Client: What is the target?

Consultant: A Shewanella protein containing an MXAN-0049 immunity protein domain. Everything I say about structures and binding is computed, with no assay behind it.

Client: Here is the target sequence: MFFKMQEFYYKDIYFCYSDKNAISYVDALKSTSSKIDNMYYDVDCLDDIVNQYDILPTLGLPLVSQRFFDLFKDKLGKEINLIPAVIMDSEGRVNSHFYALQVLTCYECVDLARSHISYKNYGNRLWMTIKNLIIDMNKVGSASIFSLKEKHGYIIVNNAVKEQCEKLKGFEFKYISE

And here is the starting antibody Fv: VH: EVQLVESGGGLIQPGGSLRLSCAASGFTFSDYTMSWVRQAPGKGLEWVSVIYPSGKTFYADSVKGRFTISRDNSKNTLYLQMSSLRAEDTAVYYCAREGRPAFDYWGQGTMVTVSS VL: DIQMTQSPFTLSASVGDRVTITCRASQSYNNRVNWYQQKPGKAPKLLIYATDNLESGVPSRFSGSESGTDFTLTISSLQPEDFATYYCQQVSYKTRTFGQGTKVEIK

Predicted structure:
């Protein structure tokens, strides 16, 4: 069983991959840089509530907590990298308690013929959602965490990883059909 | 119903000043990031400026130092103070609300013409 | 400022055609691109946010995708109401950069 990893947060804000980073977001997503000391993120306003969360909403690589690091450190250098992150707000406040999640394994496994797109109704609004995303199991390897080559924003996890993350705050998981 | 209504456009001479207003309703104005976007006649969209709920502001290079974005949350109003106006500032100016970091609601626009 | 290079600038098409519009980022702090539709004399309308999420009330014939630094808006079967100008946009903390626009005209 596989799930799309998602996040929620108590406010409608985003932690944005900063223009002060030495590498572009595209290069960071592809894991093509040999050395990255820190990844920098900008946000409008930091508060103390941010530290209660184990994943943050980003424009960029997801930001995950030390608790996530401790749970998944056996996957470092294999399936994922966790790069120390520095978050700075508009007033110069800094938070260094999070890591940028690089997913190293990428599979081209979307079944384009059988996958469906659906809409989510928000009163007078419809949101497009990839509903019944169907993956071709013949194209999925053994990784427990991987991304879709067809859509780089999607991080896919197996049931074991999902269950470990159920103790963490801010994670949501959407079931993926096979 | 979310509404954004711009006002304050008109004809002004080069070097002049003008203040645009955008009246917001139907949402909690103080919670949202707001922007100004302009469009010269027959041309494409050009982002002008953004203001965050914190009051932090950023500007396009073409207007930096001449334009000031501000907000009055008690009046649910976004402002654009324009000074040192040039012919190339001639455009329709739109007020836009930012959600899911996209401009999900736009006003109808107000026309600014800079001509001698 | 970040540049978004949009192509083509003008596209002639017939009702029922599949239309593809491409936008390329010169540099990106994130790879999330929004798409807007604008008809003459009207304010722009959000179609797609964050690369491939369809805004409320937008028909399913519109879709967005990415490959590397290229972002694509596709109209699977063009309808008469789809003759308009389309803009891509990139968002960062400091900027909201638009592409130059693509005018879709009747053939």
């Amino acid at each position: 069983m596989f799930f799309k990893m998602q996040e929620f947060y108590y406010k409608d804000i985003y932690f944005c991959y900063s223009d002060k980073n030495a590498i572009s977001y595209v290069d960071a997503l592809k894991s093509t840089s040999s050395k990255i000391d820190n990844m920098y993120y900008d946000v409008d306003c930091l508060d103390d509530i941010v530290n209660q969360y184990d994943i943050l909403p980003t424009l960029g690589l997801p930001l995950v907590s030390q608790r996530f690091f401790d749970l998944f450190k056996d996957k470092l250098g294999k399936e994922i990298n966790l790069i120390p992150a520095v978050i700075m707000d508009s007033e110069g406040r800094v938070n260094s308690h999070f890591y940028a999640l690089q997913v190293l394994t990428c599979y081209e496994c979307v079944d384009l013929a059988r996958s469906h797109i659906s809409y989510k109704n928000y009163g007078n609004r419809l949101w497009m959602t990839i509903k019944n995303l169907i993956i071709d199991m013949n194209k999925v390897g053994s990784a427990s965490i991987f991304s879709l080559k067809e859509k780089h924003g999607y991080i896919i996890v197996n049931n074991a990883v999902k269950e470990q993350c159920e103790k963490l705050k801010g994670f949501e998981f959407k079931y993926i059909s096979e | 119903e979310v509404q954004l209504v711009e006002s304050g456009g008109g004809l002004i001479q080069p070097g002049g000043s003008l203040r645009l207003s955008c009246a917001a309703s139907g949402f909690t104005f103080s919670d949202y990031t707001m922007s100004w976007v302009r469009q010269a006649p027959g041309k494409g969209l050009e982002w002008v400026s953004v203001i965050y709920p914190s009051g932090k502001t950023f500007y396009a290079d073409s207007v930096k130092g001449r334009f000031t974005i501000s907000r009055d949350n008690s009046k649910n109003t976004l402002y654009l103070q324009m000074s040192s106006l040039r012919a190339e500032d001639t455009a329709v100016y739109y007020c836009a609300r930012e959600g899911r970091p996209a401009f999900d609601y736009w006003g109808q626009g107000t026309m600014v013409t800079v001509s001698s | 400022d970040i540049q978004m290079t949009q192509s083509p600038f003008t596209l002639s098409a017939s009702v029922g055609d599949r239309v593809t519009i491409t936008c390329r980022a010169s540099q990106s702090y994130n790879n999330r691109v929004n798409w807007y539709q604008q008809k003459p004399g009207k304010a722009p309308k959000l179609l797609i946010y964050a690369t491939d999420n369809l805004e409320s009330g937008v028909p399913s014939r519109f879709s967005g995708s990415e490959s590397g630094t290229d972002f694509t808006l596709t109209i699977s079967s063009l309808q008469p109401e789809d003759f308009a100008t389309y803009y891509c946009q990139q968002v960062s903390y400091k900027t909201r950069t638009f592409g130059q626009g693509t005018k879709v005209e009747i053939k």

Where does it sit?

Consultant: On a site made largely of loops. Numbering runs sequentially along each chain, with HC for the antibody's heavy chain and LC for its light chain. Initially HC lies against target Tyr14, Asp44 and Ser90, while LC covers residues including Cys16, Asp19, Tyr25, Asp42, Val43 and Leu59. Each round is compared with the template, the best design so far.

Client: Tighter or looser binding after HC Gly99Arg/LC Arg32Gln?

Consultant: Tighter, by prediction, so this becomes the template. In CDR-H3, Gly99 has no steady contact, whereas Arg99 brushes target Asp12, an opposite charge. In CDR-L1, Arg32 rests on target Leu59, while the shorter, neutral Gln32 only grazes Thr58 and Leu59. The pose also shifts, and neither mutation can be credited alone.

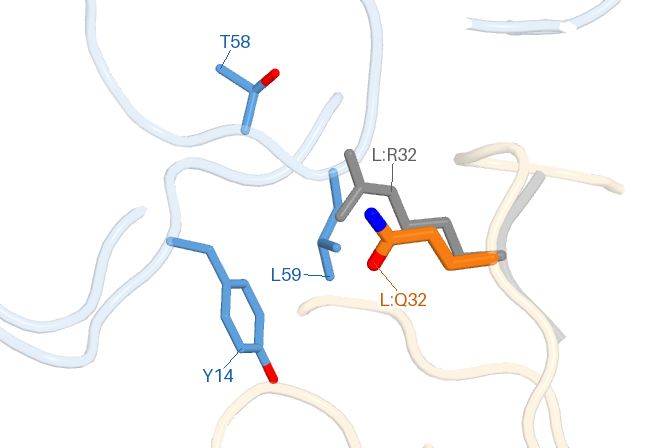
LC Arg32Gln near target Tyr14, Thr58 and Leu59, with the old side chain gray, the new one orange and target residues blue. These views use one predicted model apiece and draw its polar contacts as dashes; only those that persist from model to model count as bonds in the text.

Client: How would binding shift with LC Tyr93Lys?

Consultant: It would likely weaken sharply. Tyr93, in CDR-L3, lies against target Cys16, Asp42 and Val43; with lysine, no reliable pose emerges. Despite the nearby acid, a flexible positive side chain seems a poor substitute for a broad ring.

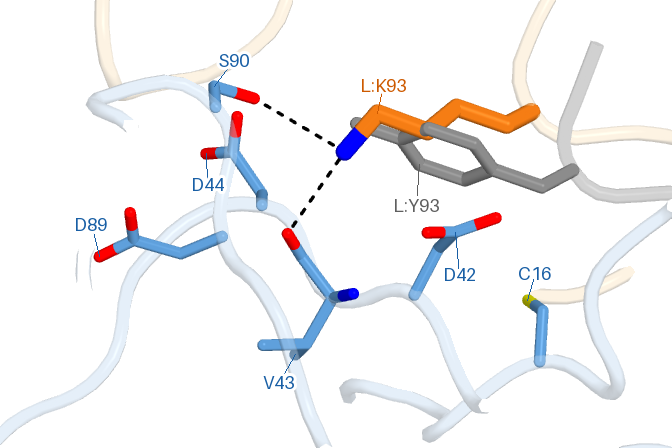
LC Tyr93Lys beside target Cys16, Asp42, Val43 and Asp44.

Client: Is the effect of LC Arg96Tyr on affinity positive, negative or null?

Consultant: Strongly negative, as modelled, and the antibody's placement becomes uncertain. Arg96 has no steady target contact, so the contacts don't explain this. It might support the neighbouring loops.

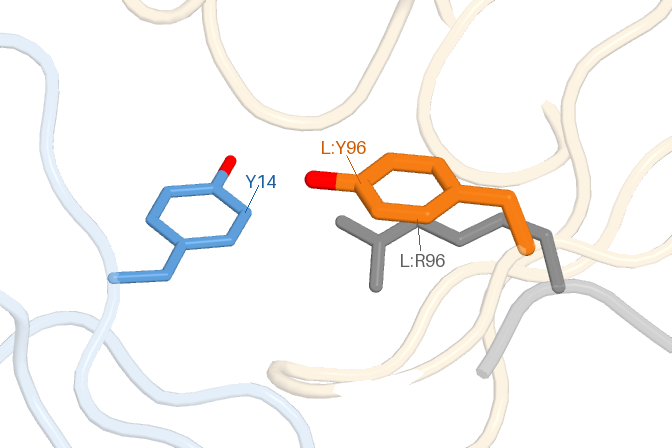
LC Arg96Tyr with target Tyr14.

Client: Would LC Asn30Tyr/Asn53Asp bind any differently from the template?

Consultant: Yes, far more weakly in the prediction. Asn30 rests on target Leu59, but Tyr30 merely skims Tyr17 and Tyr25. Position 53, in CDR-L2, goes from no steady contact to brushing target Tyr154. HC Arg99 settles against target Asp12, yet LC Ser28 loses its backbone hydrogen bond with target Tyr25, and LC Lys94 its salt bridge with target Asp19. Either mutation could be responsible.

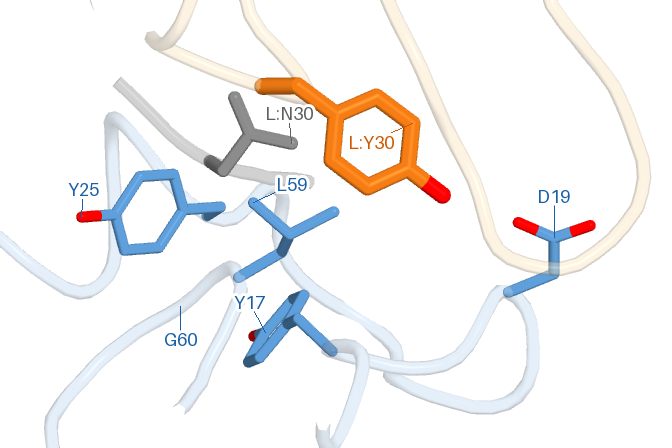
LC Asn30Tyr among target Tyr17, Asp19, Tyr25 and Leu59.

Client: What would you expect from HC Tyr52Ser/LC Tyr93Arg?

Consultant: Expect much weaker binding, with no dependable pose. Two rings go at once: HC Tyr52, in CDR-H2, which lies on target Asp44, and LC Tyr93, which covers Cys16, Asp42 and Val43. Lost packing is a plausible cause, though this round cannot apportion it.

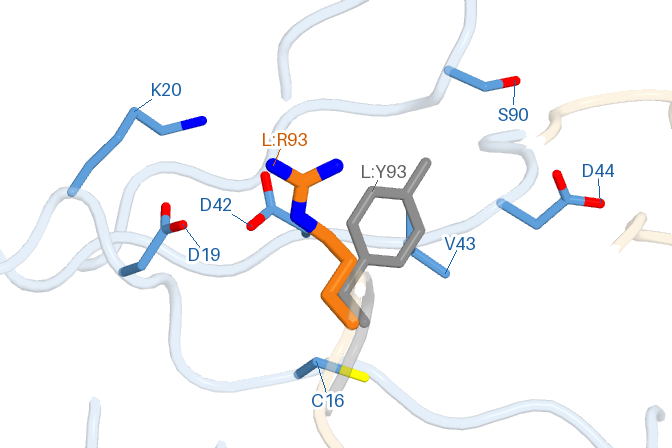
LC Tyr93Arg, overlaid on the template's pose, near target Cys16, Asp42 and Val43.

Client: Does LC Gln32Ile leave affinity intact?

Consultant: No, predicted affinity drops steeply. Gln32 only grazes target Thr58 and Leu59, yet isoleucine leaves no trustworthy pose. A hydrophobic neighbour might seem to suit leucine, but perhaps this spot needs a polar tip or an unbranched stem, which glutamine and arginine share.

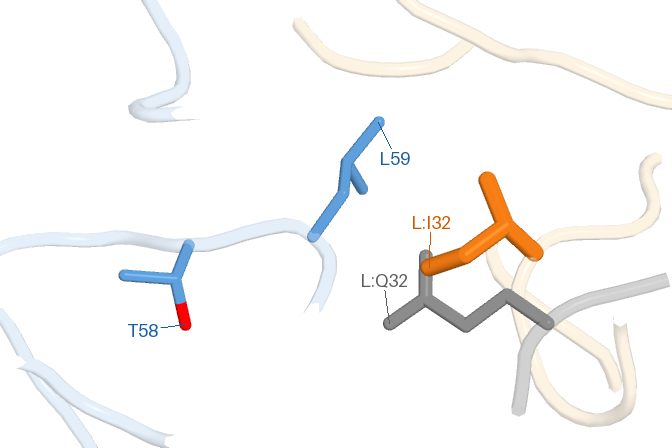
LC Gln32Ile beside target Thr58 and Leu59.

Client: Tighter or looser after HC Arg100Trp/LC Ser56Lys?

Consultant: Much looser, by prediction, with no convincing pose. Arg100 lies against target Asp12 and Tyr14, whereas Ser56 has no steady contact. Replacing a positive charge beside an aspartate with a bulky ring is the likelier culprit, but the pair is not separated.

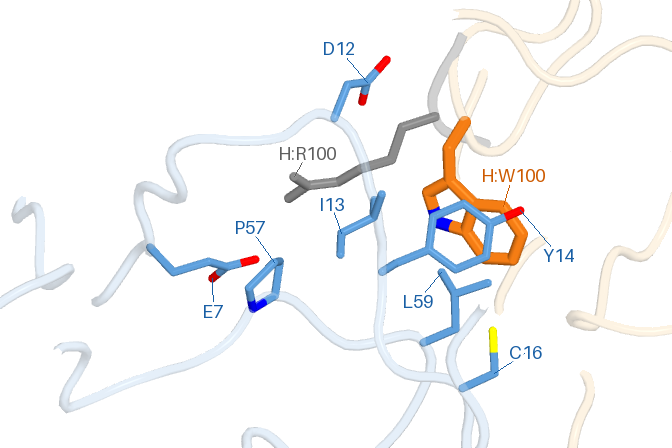
HC Arg100Trp, overlaid on the template's pose, near target Asp12, Tyr14 and Leu59.

Client: How would binding shift with LC Tyr29Leu?

Consultant: It would likely weaken greatly. In the template, Tyr29 rests on target Ser18 and Asp19; with leucine the pose is unresolved. This polar patch may suit a flat ring with a hydroxyl better than a shorter, purely hydrophobic side chain.

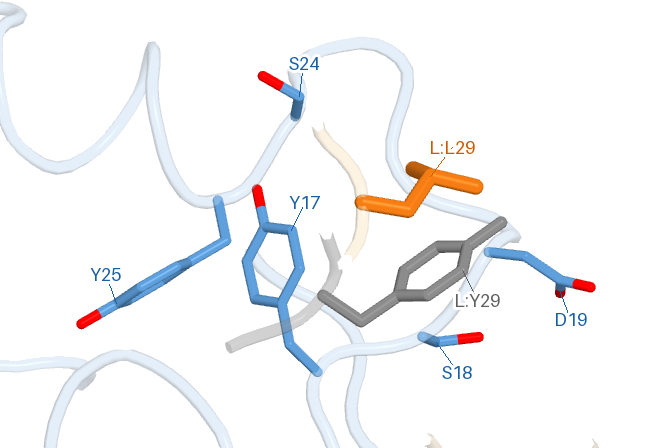
LC Tyr29Leu, overlaid on the template's pose, near target Tyr17, Ser18 and Asp19.

Client: Is LC Asn30His positive, negative or null?

Consultant: Essentially null, as computed, so the template stays. Histidine keeps asparagine's contact with target Leu59 and adds Tyr25. HC Arg100 gains a backbone hydrogen bond to target Asp12, while LC Ser28 loses its own with target Tyr25. These changes may cancel.

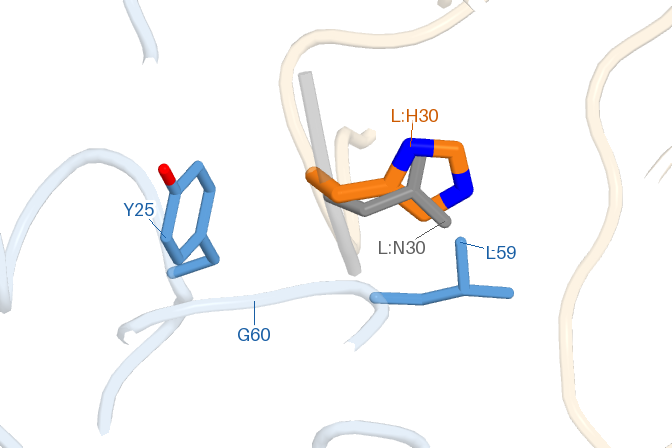
LC Asn30His beside target Tyr25, Leu59 and Gly60.

Client: Would HC Pro101Ala bind any differently?

Consultant: Yes, more strongly in the prediction, making it the new template. Alanine touches target Tyr14 and Leu59, just as proline does, but the pose shifts. HC Arg100 gains a backbone hydrogen bond to target Asp12, and LC Asp52 comes against target Tyr154. Removing proline's rigid ring may let CDR-H3 settle more comfortably.

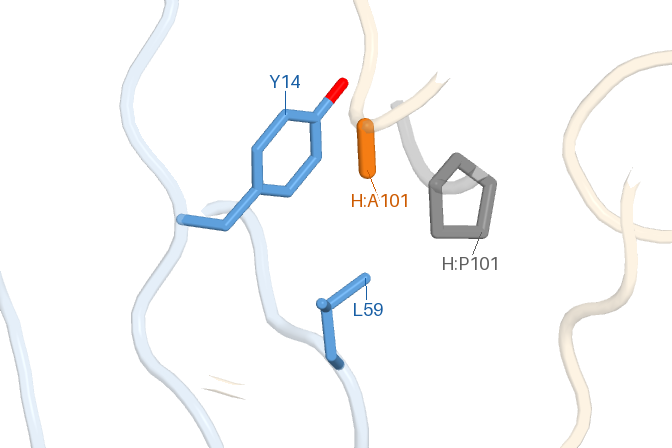
HC Pro101Ala beside target Tyr14 and Leu59.

Client: What would you expect from LC Glu55Gln?

Consultant: Expect roughly unchanged binding, and the same template. Neither residue steadily touches the target from this CDR-L2 position, so its charge seems unimportant. Elsewhere, LC Ser28 gains contact with target Val26, and LC Asp52 loses contact with target Tyr154.

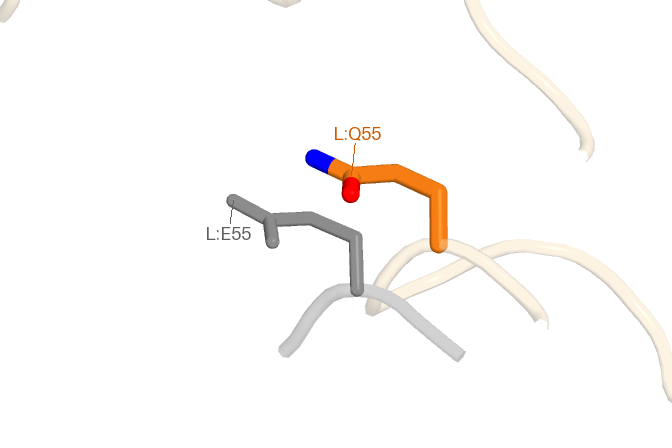
LC Glu55Gln, with no target residue near enough to draw.

Client: Does HC Tyr52Asn/Arg100Tyr leave affinity intact?

Consultant: No, modelled affinity falls a long way. Asn52 still touches target Asp44 and adds a hydrogen bond to it. Tyr100 keeps the backbone bond to target Asp12 and leans on Tyr14. Those contacts don't explain the drop; losing the ring at 52, the charge at 100, or both might.

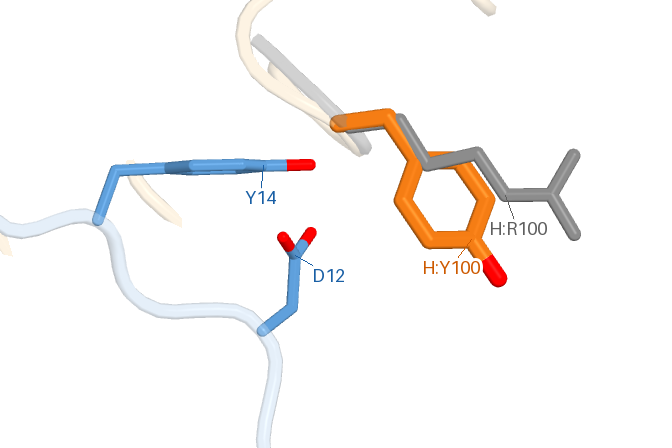
HC Arg100Tyr beside target Asp12 and Tyr14.

Client: Tighter or looser after HC Arg99Lys?

Consultant: Neither, really, by prediction, so Arg99 stays. Lysine brushes target Asp12 as arginine does, though LC Asp52 loses contact with target Tyr154. Either positive side chain appears adequate here.

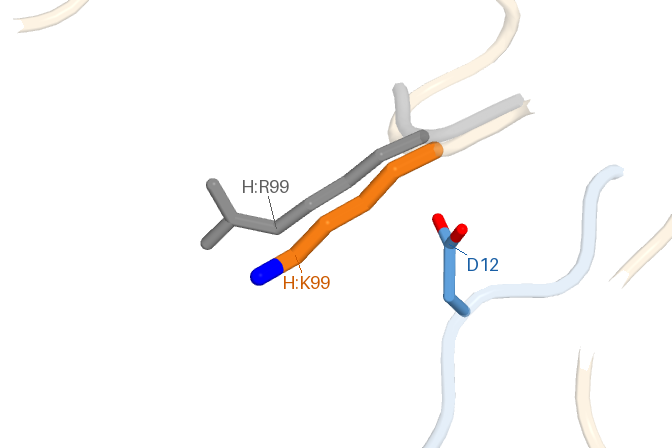
HC Arg99Lys near target Asp12.

Client: How would binding shift with LC Tyr93Arg alone?

Consultant: It would likely weaken sharply. Arginine still touches target Cys16 and Val43, and hydrogen-bonds to the Val43 backbone, but loses tyrosine's contact with Asp42. The pose shifts, bringing LC Ser67 against target Trp127. As with lysine, the missing ring seems to outweigh anything the charge offers.

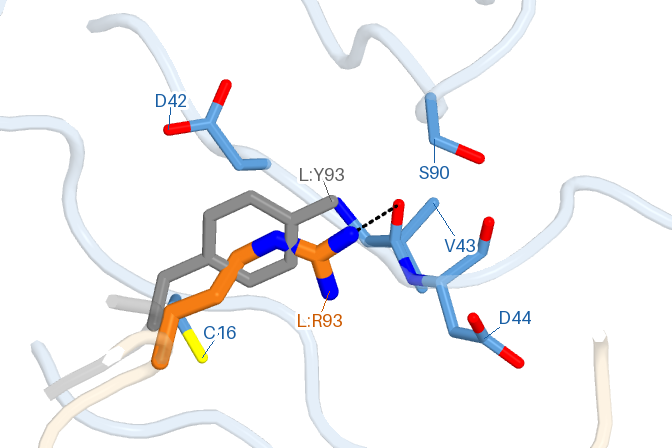
LC Tyr93Arg beside target Cys16, Asp42, Val43 and Asp44.

Client: Which design comes out best overall?

Consultant: The one carrying HC Gly99Arg/Pro101Ala and LC Arg32Gln. It is predicted to bind far better than the start, with a confidently modelled interface. Its sequence is: VH: EVQLVESGGGLIQPGGSLRLSCAASGFTFSDYTMSWVRQAPGKGLEWVSVIYPSGKTFYADSVKGRFTISRDNSKNTLYLQMSSLRAEDTAVYYCARERRAAFDYWGQGTMVTVSS VL: DIQMTQSPFTLSASVGDRVTITCRASQSYNNQVNWYQQKPGKAPKLLIYATDNLESGVPSRFSGSESGTDFTLTISSLQPEDFATYYCQQVSYKTRTFGQGTKVEIK

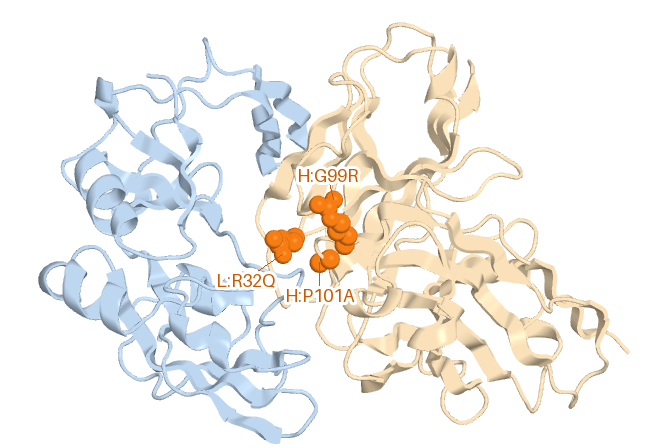
The whole final complex, with the target pale blue, the antibody pale orange and side chains that differ from the start as orange spheres.

Client: So what does this target want from a binder?

Consultant: The predictions favor tyrosines at LC 93, over target Cys16, Asp42 and Val43, and at LC 29, against target Asp19. In CDR-H3 they favor alanine over proline against target Tyr14 and Leu59, and arginine or lysine at HC 99 near target Asp12. Beside target Leu59, they suit glutamine at LC 32 and asparagine or histidine at LC 30.

The best model also has HC Ser54 hydrogen-bonding to target Asp44 and Ser90, and salt bridges from LC Lys94 to target Asp19 and LC Asp52 to target Lys151, though no round mutates these. HC Tyr52 and Arg100 look worth keeping, with the caveat that they change only in paired mutations.

The predictions argue against lysine or arginine at LC 93, leucine at LC 29, isoleucine at LC 32, and tyrosine in place of LC Arg96, even though that arginine makes no steady contact with the target.